# Side-chain requirements of a nanobody against a bacterial HMA domain

The target is a bacterial protein containing a heavy-metal-associated (HMA) domain. The site addressed here is a largely helical surface with adjoining loops, where small polar residues lie beside hydrophobic ones.

Target sequence: MAQVKKVTLNIQGMHCNSCASGIQMVLQSTDGVLNASANYDAKKGEVEFDEERTNIDAILKAIEQLGYKAMPQ

Starting nanobody (VHH) sequence: EVQLVESGGGLVQPGGSLTLSCAASGFTDNDYFMAWYRQAPGKKRELVAGVFYDGRAFYMDSVKGRFTISRDNAKNSVYLQMNSLRAEDTAVYYCAAAVVLEDGRIRFYWGQGTLVTVSS

Co-folded model of the target and the binder:
Amino acid sequence: MAQVKKVTLNIQGMHCNSCASGIQMVLQSTDGVLNASANYDAKKGEVEFDEERTNIDAILKAIEQLGYKAMPQ
Amino acid sequence: EVQLVESGGGLVQPGGSLTLSCAASGFTDNDYFMAWYRQAPGKKRELVAGVFYDGRAFYMDSVKGRFTISRDNAKNSVYLQMNSLRAEDTAVYYCAAAVVLEDGRIRFYWGQGTLVTVSS
């Protein structure tokens, strides 16, 4: 069953623009993620994913492995 | 103009080691994320490892403990130390950079790639 979900994330710990670019690149390369963006000034990310291949908890863990904290808005 | 130039690829036996290098030029500052991707024949390009300006690193699970990414900000270079190589690591390896543009959009830059072959 293919189910696409879109979630806005509040992201803590971004200190510079390269933080956002790295988060976006990693998320866009993650299995099951169809689209991703990150914005340093807004302290937010957005992710669109296939619930059959991944889930929000896996996405949050990927961000935490980079050293940031993220939670759904 | 932005350029990313990879080197260090080659033929190596299973269990062997290689060091890949990437020299970056044409950037106006050093505040960008750098990464290594790889693409095996018939497969999608996949992220292998990435490194932030402050040296914090990320790895895909299949290479953790075997690969180490590092960067030298003074030389605008990123390196990938690959140890305990396996046949499944055979791929063209691409250096990449992710940069925030002045309008806030993020742009990716890619090198031409360097071939790594792991074979008996």
């Amino acid at each position: 069953m293919a189910q696409v979900k879109k979630v806005t994330l509040n992201i803590q710990g971004m200190h510079c623009n390269s933080c956002a670019s790295g988060i976006q690149m990693v998320l866009q390369s993650t299995d099951g993620v169809l689209n991703a963006s990150a914005n340093y000034d807004a302290k937010k990310g957005e992710v669109e994913f296939d619930e059959e291949r991944t889930n929000i908890d896996a996405i949050l863990k990927a961000i935490e492995q980079l050293g940031y904290k993220a939670m759904p808005q | 103009e932005v350029q990313l130039v990879e080197s260090g690829g080659g033929l190596v036996q299973p269990g062997g080691s290689l060091t890949l290098s990437c020299a970056a030029s044409g950037f106006t500052d050093n505040d960008y994320f750098m990464a290594w991707y790889r693409q095996a024949p018939g497969k999608k390009r996949e992220l292998v490892a990435g490194v932030f300006y402050d040296g914090r690193a990320f790895y895909m699970d299949s290479v953790k403990g075997r690969f180490t990414i590092s960067r030298d900000n003074a030389k605008n270079s990123v390196y990938l130390q690959m140890n305990s190589l396996r046949a499944e690591d055979t791929a063209v390896y691409y250096c990449a950079a992710a940069v925030v543009l002045e309008d806030g959009r993020i742009r990716f830059y890619w090198g031409q790639g360097t071939l790594v072959t792991v074979s008996s």

Residues are numbered sequentially along each chain, without an antibody numbering scheme. All structures and binding outcomes are computed, and none has been checked by experiment.

In the starting model, the nanobody lies across a target helix running from N17 to S29. Binder F33 in CDR1 covers target G22, M25 and V26, while framework residues Y37 and L47 meet the end of the helix around S29. CDR2 reaches target L66 and Y68, and CDR3 follows the helix from N17 to Q28. Each mutant is made from, and compared with, the best design so far, called the current lead.

## 1. Y53Q and A98H

With Y53Q in CDR2 and A98H in CDR3, the mutant is predicted to bind worse, and the starting design remains the current lead. Binder Y53 only grazes target S18, whereas A98 sits against target S21 and M25 and hydrogen-bonds to S21 through its backbone. Neither new residue can be placed reliably. Histidine may be too large for the space at 98, but the effects of the two edits cannot be separated.

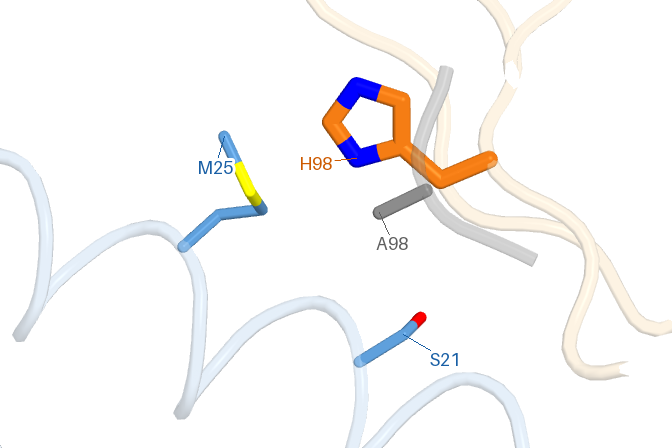
A98H beside target S21 and M25, with the old side chain in gray, the new one in orange and the target residues in blue. Dashes in these pictures mark polar contacts in a single prediction; the text goes by what most predictions agree on, which may be fewer bonds.

## 2. Y53R

The modelled interface improves with Y53R, which is carried forward. Where tyrosine brushed target S18, arginine rests against target C16, in the loop preceding the helix. Its long, flexible side chain plausibly reaches this edge more easily than a rigid ring. Elsewhere, binder A96 gains contact with target M25, and binder F52 loses contact with target S18.

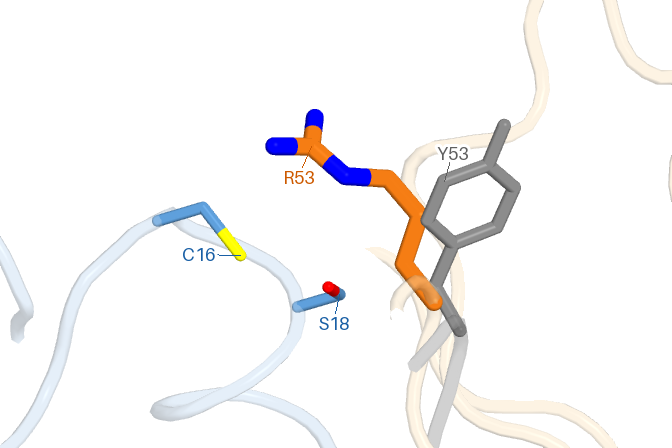
Y53R with target C16 and S18.

## 3. I106A

I106A in CDR3 leaves predicted binding essentially unchanged, so the current lead stands. Isoleucine touches target A20, S21 and Q24. Alanine gives up A20, keeps the others and adds a backbone hydrogen bond to Q24. Among other shifts, the hydrogen bond from binder D31 moves from target S18 to N17. The bulk of isoleucine appears dispensable.

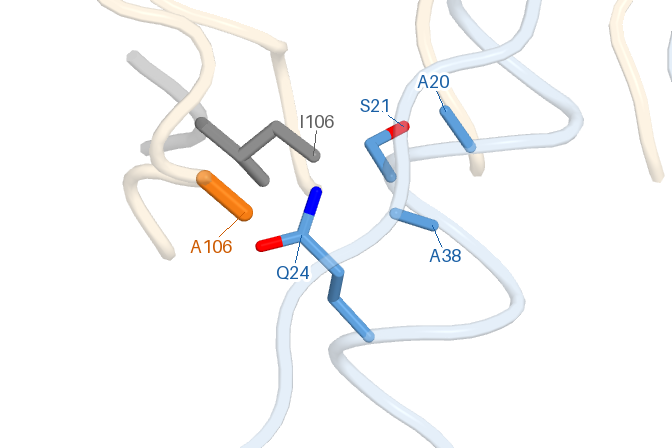
I106A with target A20, S21, Q24 and A38.

## 4. V100T and I106A

When V100T accompanies I106A, the modelled interaction gets stronger, and both edits enter the current lead. Threonine resembles valine in shape and preserves its contact with target N17, while its hydroxyl offers a polar group, and a hydrogen bond to the N17 backbone appears. Binder A106 now touches only target S21, and binder R56 gains packing against target Y68. Since I106A alone is neutral, the gain probably comes from threonine, although V100T is not examined without its partner.

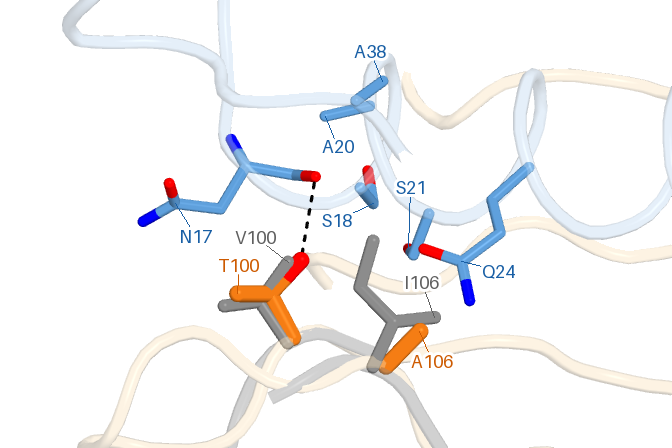
V100T and I106A with target N17, S18, A20, S21, Q24 and A38.

## 5. F52M

The CDR2 edit F52M is predicted to bind far worse and is discarded. Phenylalanine spans target C19, L66 and Y68, but methionine retains only Y68. Binder F33 also loses target V26, and binder R53 loses target C16. A broad, rigid ring seems to bridge the helix and the neighbouring surface in a way that a flexible hydrophobic chain does not.

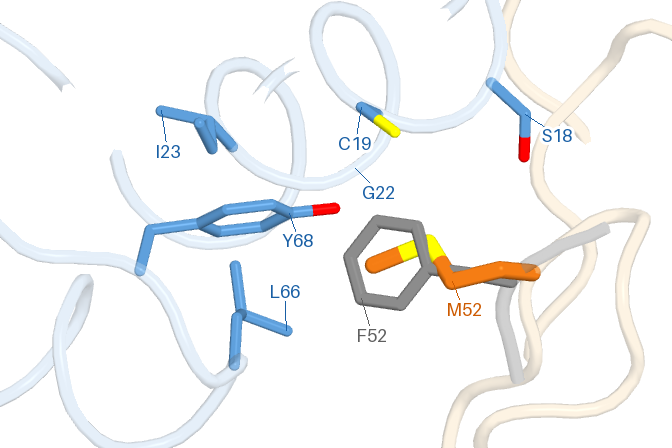
F52M among target S18, C19, G22, I23, L66 and Y68.

## 6. V99A

V99A in CDR3 improves the modelled interface and joins the current lead. Both valine and alanine make only marginal contact with target S21, and the one change elsewhere is that binder R56 loses its packing against target Y68. The contacts do not explain the gain.

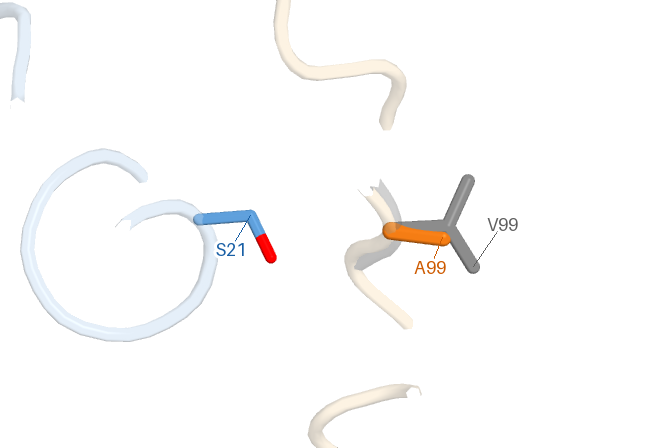
V99A beside target S21.

## 7. R53Y

With the reversion R53Y, the modelled interaction gets weaker, so arginine stays. Its packing against target C16 gives way to glancing contacts between tyrosine and target C16 and S18, although binder R56 regains its packing against target Y68. The result agrees with mutant 2 in a different background and supports the inference that reaching C16 is useful.

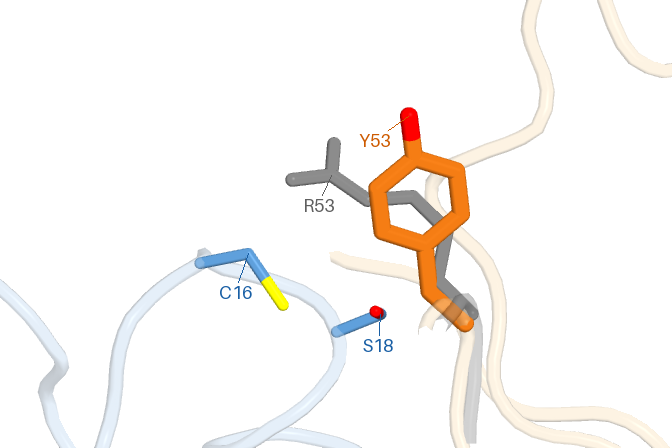
R53Y with target C16 and S18.

## 8. F52W

The F52W mutant is predicted to bind better and becomes the current lead. Tryptophan keeps the contacts with target C19 and Y68, extends to G22, and exchanges packing against L66 for a hydrogen bond to its backbone. Glycine has no side chain, so it leaves room on a helix surface for a large ring, and the indole NH supplies a donor that phenylalanine lacks. Both features probably contribute.

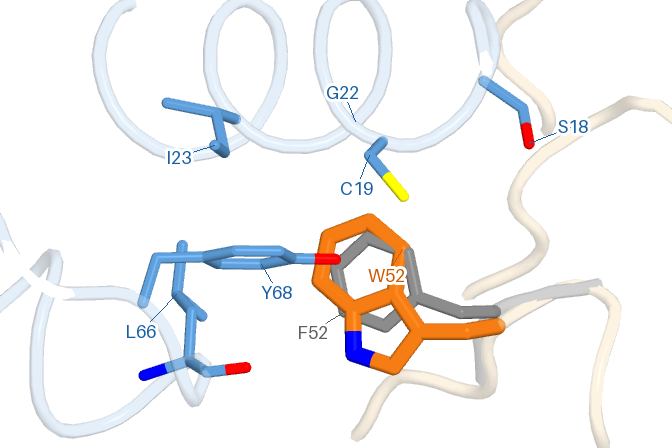
F52W among target S18, C19, G22, I23, L66 and Y68.

## 9. W52F and F108D

Combining W52F with F108D in CDR3 makes the modelled interface deteriorate sharply, and neither edit is kept. Position 52 loses target G22 and the hydrogen bond to the L66 backbone. At 108, phenylalanine covers target Q24, M25 and Q28, whereas aspartate reaches only M25. The reversion undoes a predicted gain, and placing a short, charged group beside methionine probably adds to the cost, though this comparison does not apportion the loss.

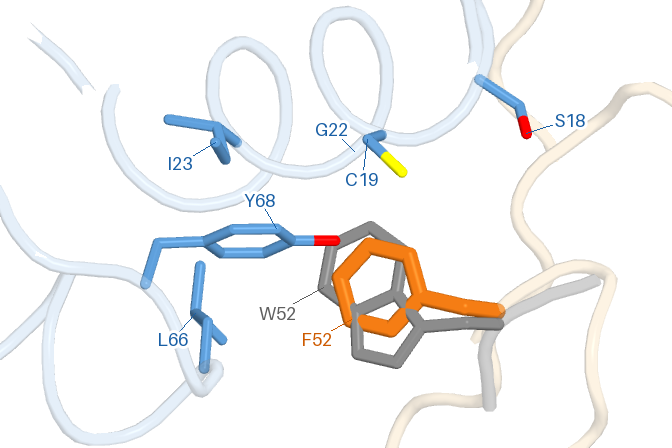
W52F among target S18, C19, G22, I23, L66 and Y68.

## 10. A96Y

A96Y, at the base of CDR3, gives a much weaker modelled interaction and is rejected. Alanine lies against target M25, while the position of tyrosine is too uncertain for contacts to be assigned. Because binder F33, Y37, A98 and F108 already surround that methionine, crowding is a reasonable but unconfirmed explanation.

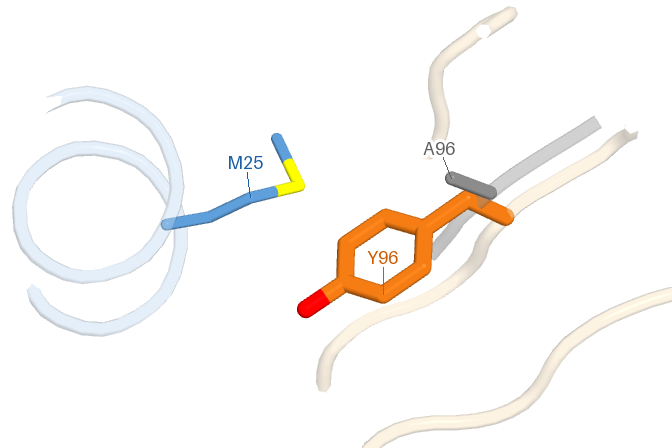
A96Y beside target M25.

## 11. F33M

Predicted binding is far worse with F33M in CDR1, and the current lead is retained. Methionine still meets target G22 and M25 but misses V26. Binder A35 and L47 gain contact with target M25, while binder A96 loses it and the backbone hydrogen bond from A98 to target S21 disappears. The ring may therefore both cover V26 and help set how the helix sits on the nanobody.

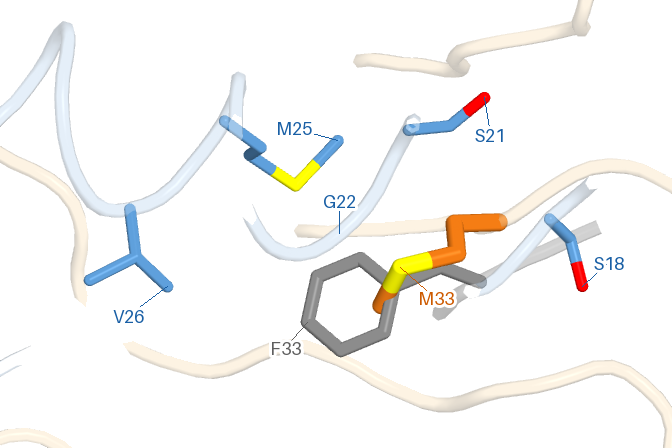
F33M with target S18, S21, G22, M25 and V26.

## 12. W52Y

W52Y causes a large deterioration of the modelled interface, so tryptophan stays. Tyrosine hydrogen-bonds to the target L66 backbone and to Y68, and still lies against Y68, but it loses C19 and G22. Binder R56 also loses its own hydrogen bond to target Y68. Both unfavourable replacements, methionine and tyrosine, lack the C19 contact that phenylalanine and tryptophan share, which suggests that polar bonds here cannot substitute for packing against the helix.

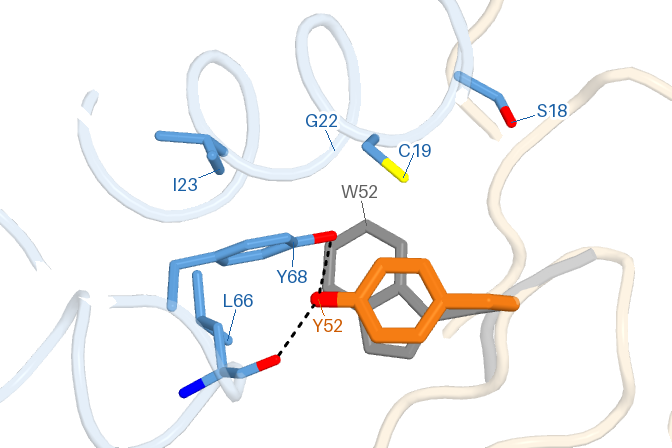
W52Y among target S18, C19, G22, I23, L66 and Y68.

## 13. F33Y and T100S

The mutant carrying F33Y and T100S is predicted to bind worse and is set aside. Tyrosine keeps target G22 and M25 but loses V26. Serine preserves threonine's interactions with target N17 and adds hydrogen bonding to S21, while the backbone bond from binder A98 to S21 passes to A99. The loss of V26 echoes F33M, but either edit could be responsible.

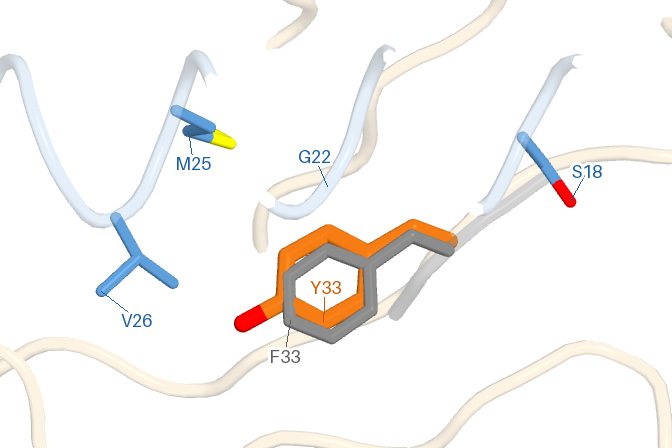
F33Y with target S18, G22, M25 and V26.

## 14. F33L

The modelled interaction gets much weaker with F33L, which is not adopted. Leucine touches only target G22, leaving M25 and V26. Binder W110 also loses target M25, and binder R56 loses its hydrogen bond to the target L66 backbone. Hydrophobicity alone appears insufficient without the reach and flat face of phenylalanine.

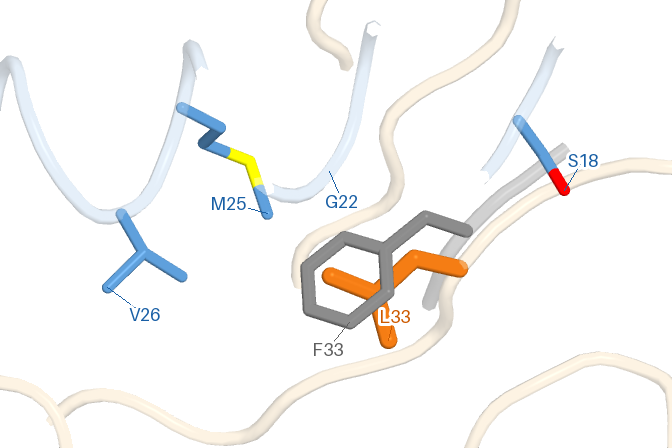
F33L with target S18, G22, M25 and V26.

## 15. F33T

With F33T the modelled interface deteriorates greatly, and phenylalanine is kept. Threonine hydrogen-bonds to target S18, S21 and the G22 backbone and contacts G22 and M25, yet V26 is again lost. Binder Y37 releases target S29, and the salt bridge between binder K44 and target D31 breaks. The new hydrogen bonds, which must compete with water, apparently do not repay these losses.

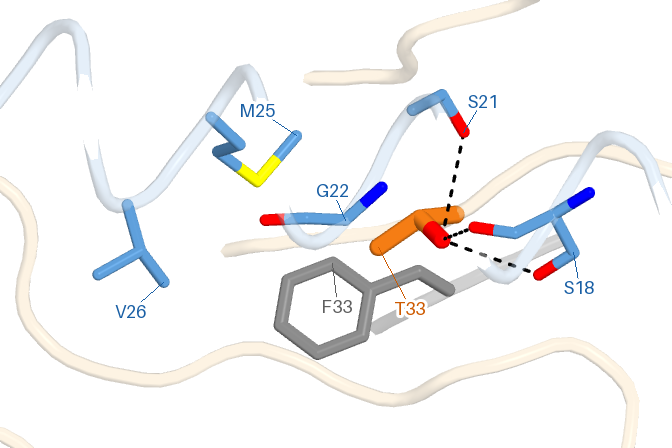
F33T with target S18, S21, G22, M25 and V26.

## 16. A99S

A99S makes no appreciable difference to predicted binding, and alanine remains. Serine, like alanine, only skims target S21, and its hydroxyl gains no partner on the target.

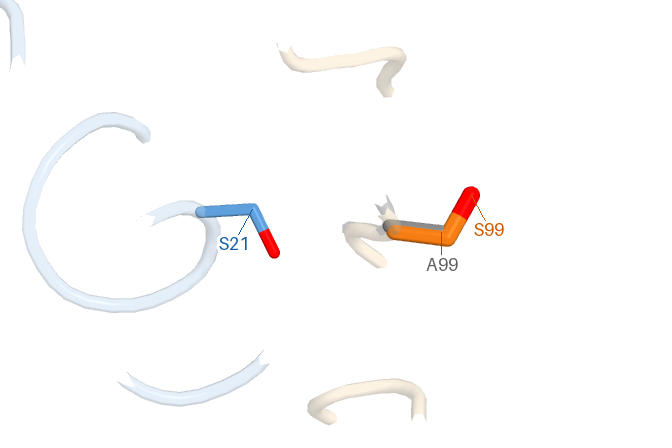
A99S beside target S21.

## The resulting design and the preferences of the target

The best design overall is mutant 8, which carries F52W, Y53R, V99A, V100T and I106A. It is predicted to bind far better than the starting nanobody, and its interface is modelled with confidence.

Final sequence: EVQLVESGGGLVQPGGSLTLSCAASGFTDNDYFMAWYRQAPGKKRELVAGVWRDGRAFYMDSVKGRFTISRDNAKNSVYLQMNSLRAEDTAVYYCAAAATLEDGRARFYWGQGTLVTVSS

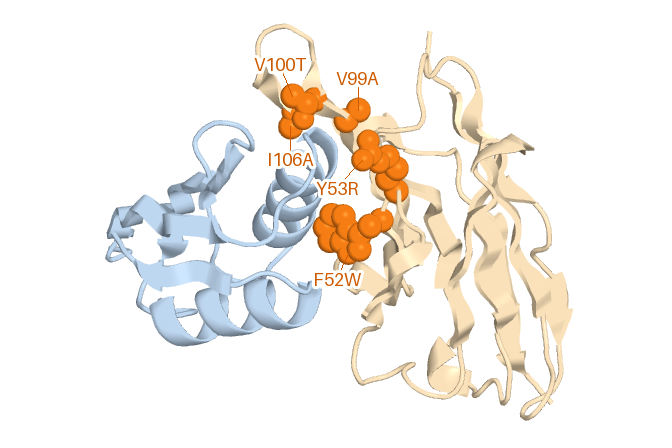
The whole final complex, with the target in pale blue, the binder in pale orange and the side chains that differ from the start as orange spheres.

The predictions favor an interface carried by aromatic residues at binder positions 33 and 52. Phenylalanine at 33 covers target G22, M25 and V26, and every replacement tried loses V26. Tryptophan at 52 joins target C19 and G22 to Y68 and the L66 backbone, with phenylalanine the next best choice. Around target M25, the models favor alanine at binder 96 and, on the weaker evidence of paired edits, alanine at 98 and phenylalanine at 108.

At the edge of the site, they favor arginine at 53 against target C16 and threonine at 100 against target N17. Alanine or serine suits position 99, and alanine suffices at 106. The changes to avoid are bulky residues at 96 and possibly 98, probably aspartate at 108, and any edit at 33 or 52 that gives up packing on the helix, even when it adds hydrogen bonds.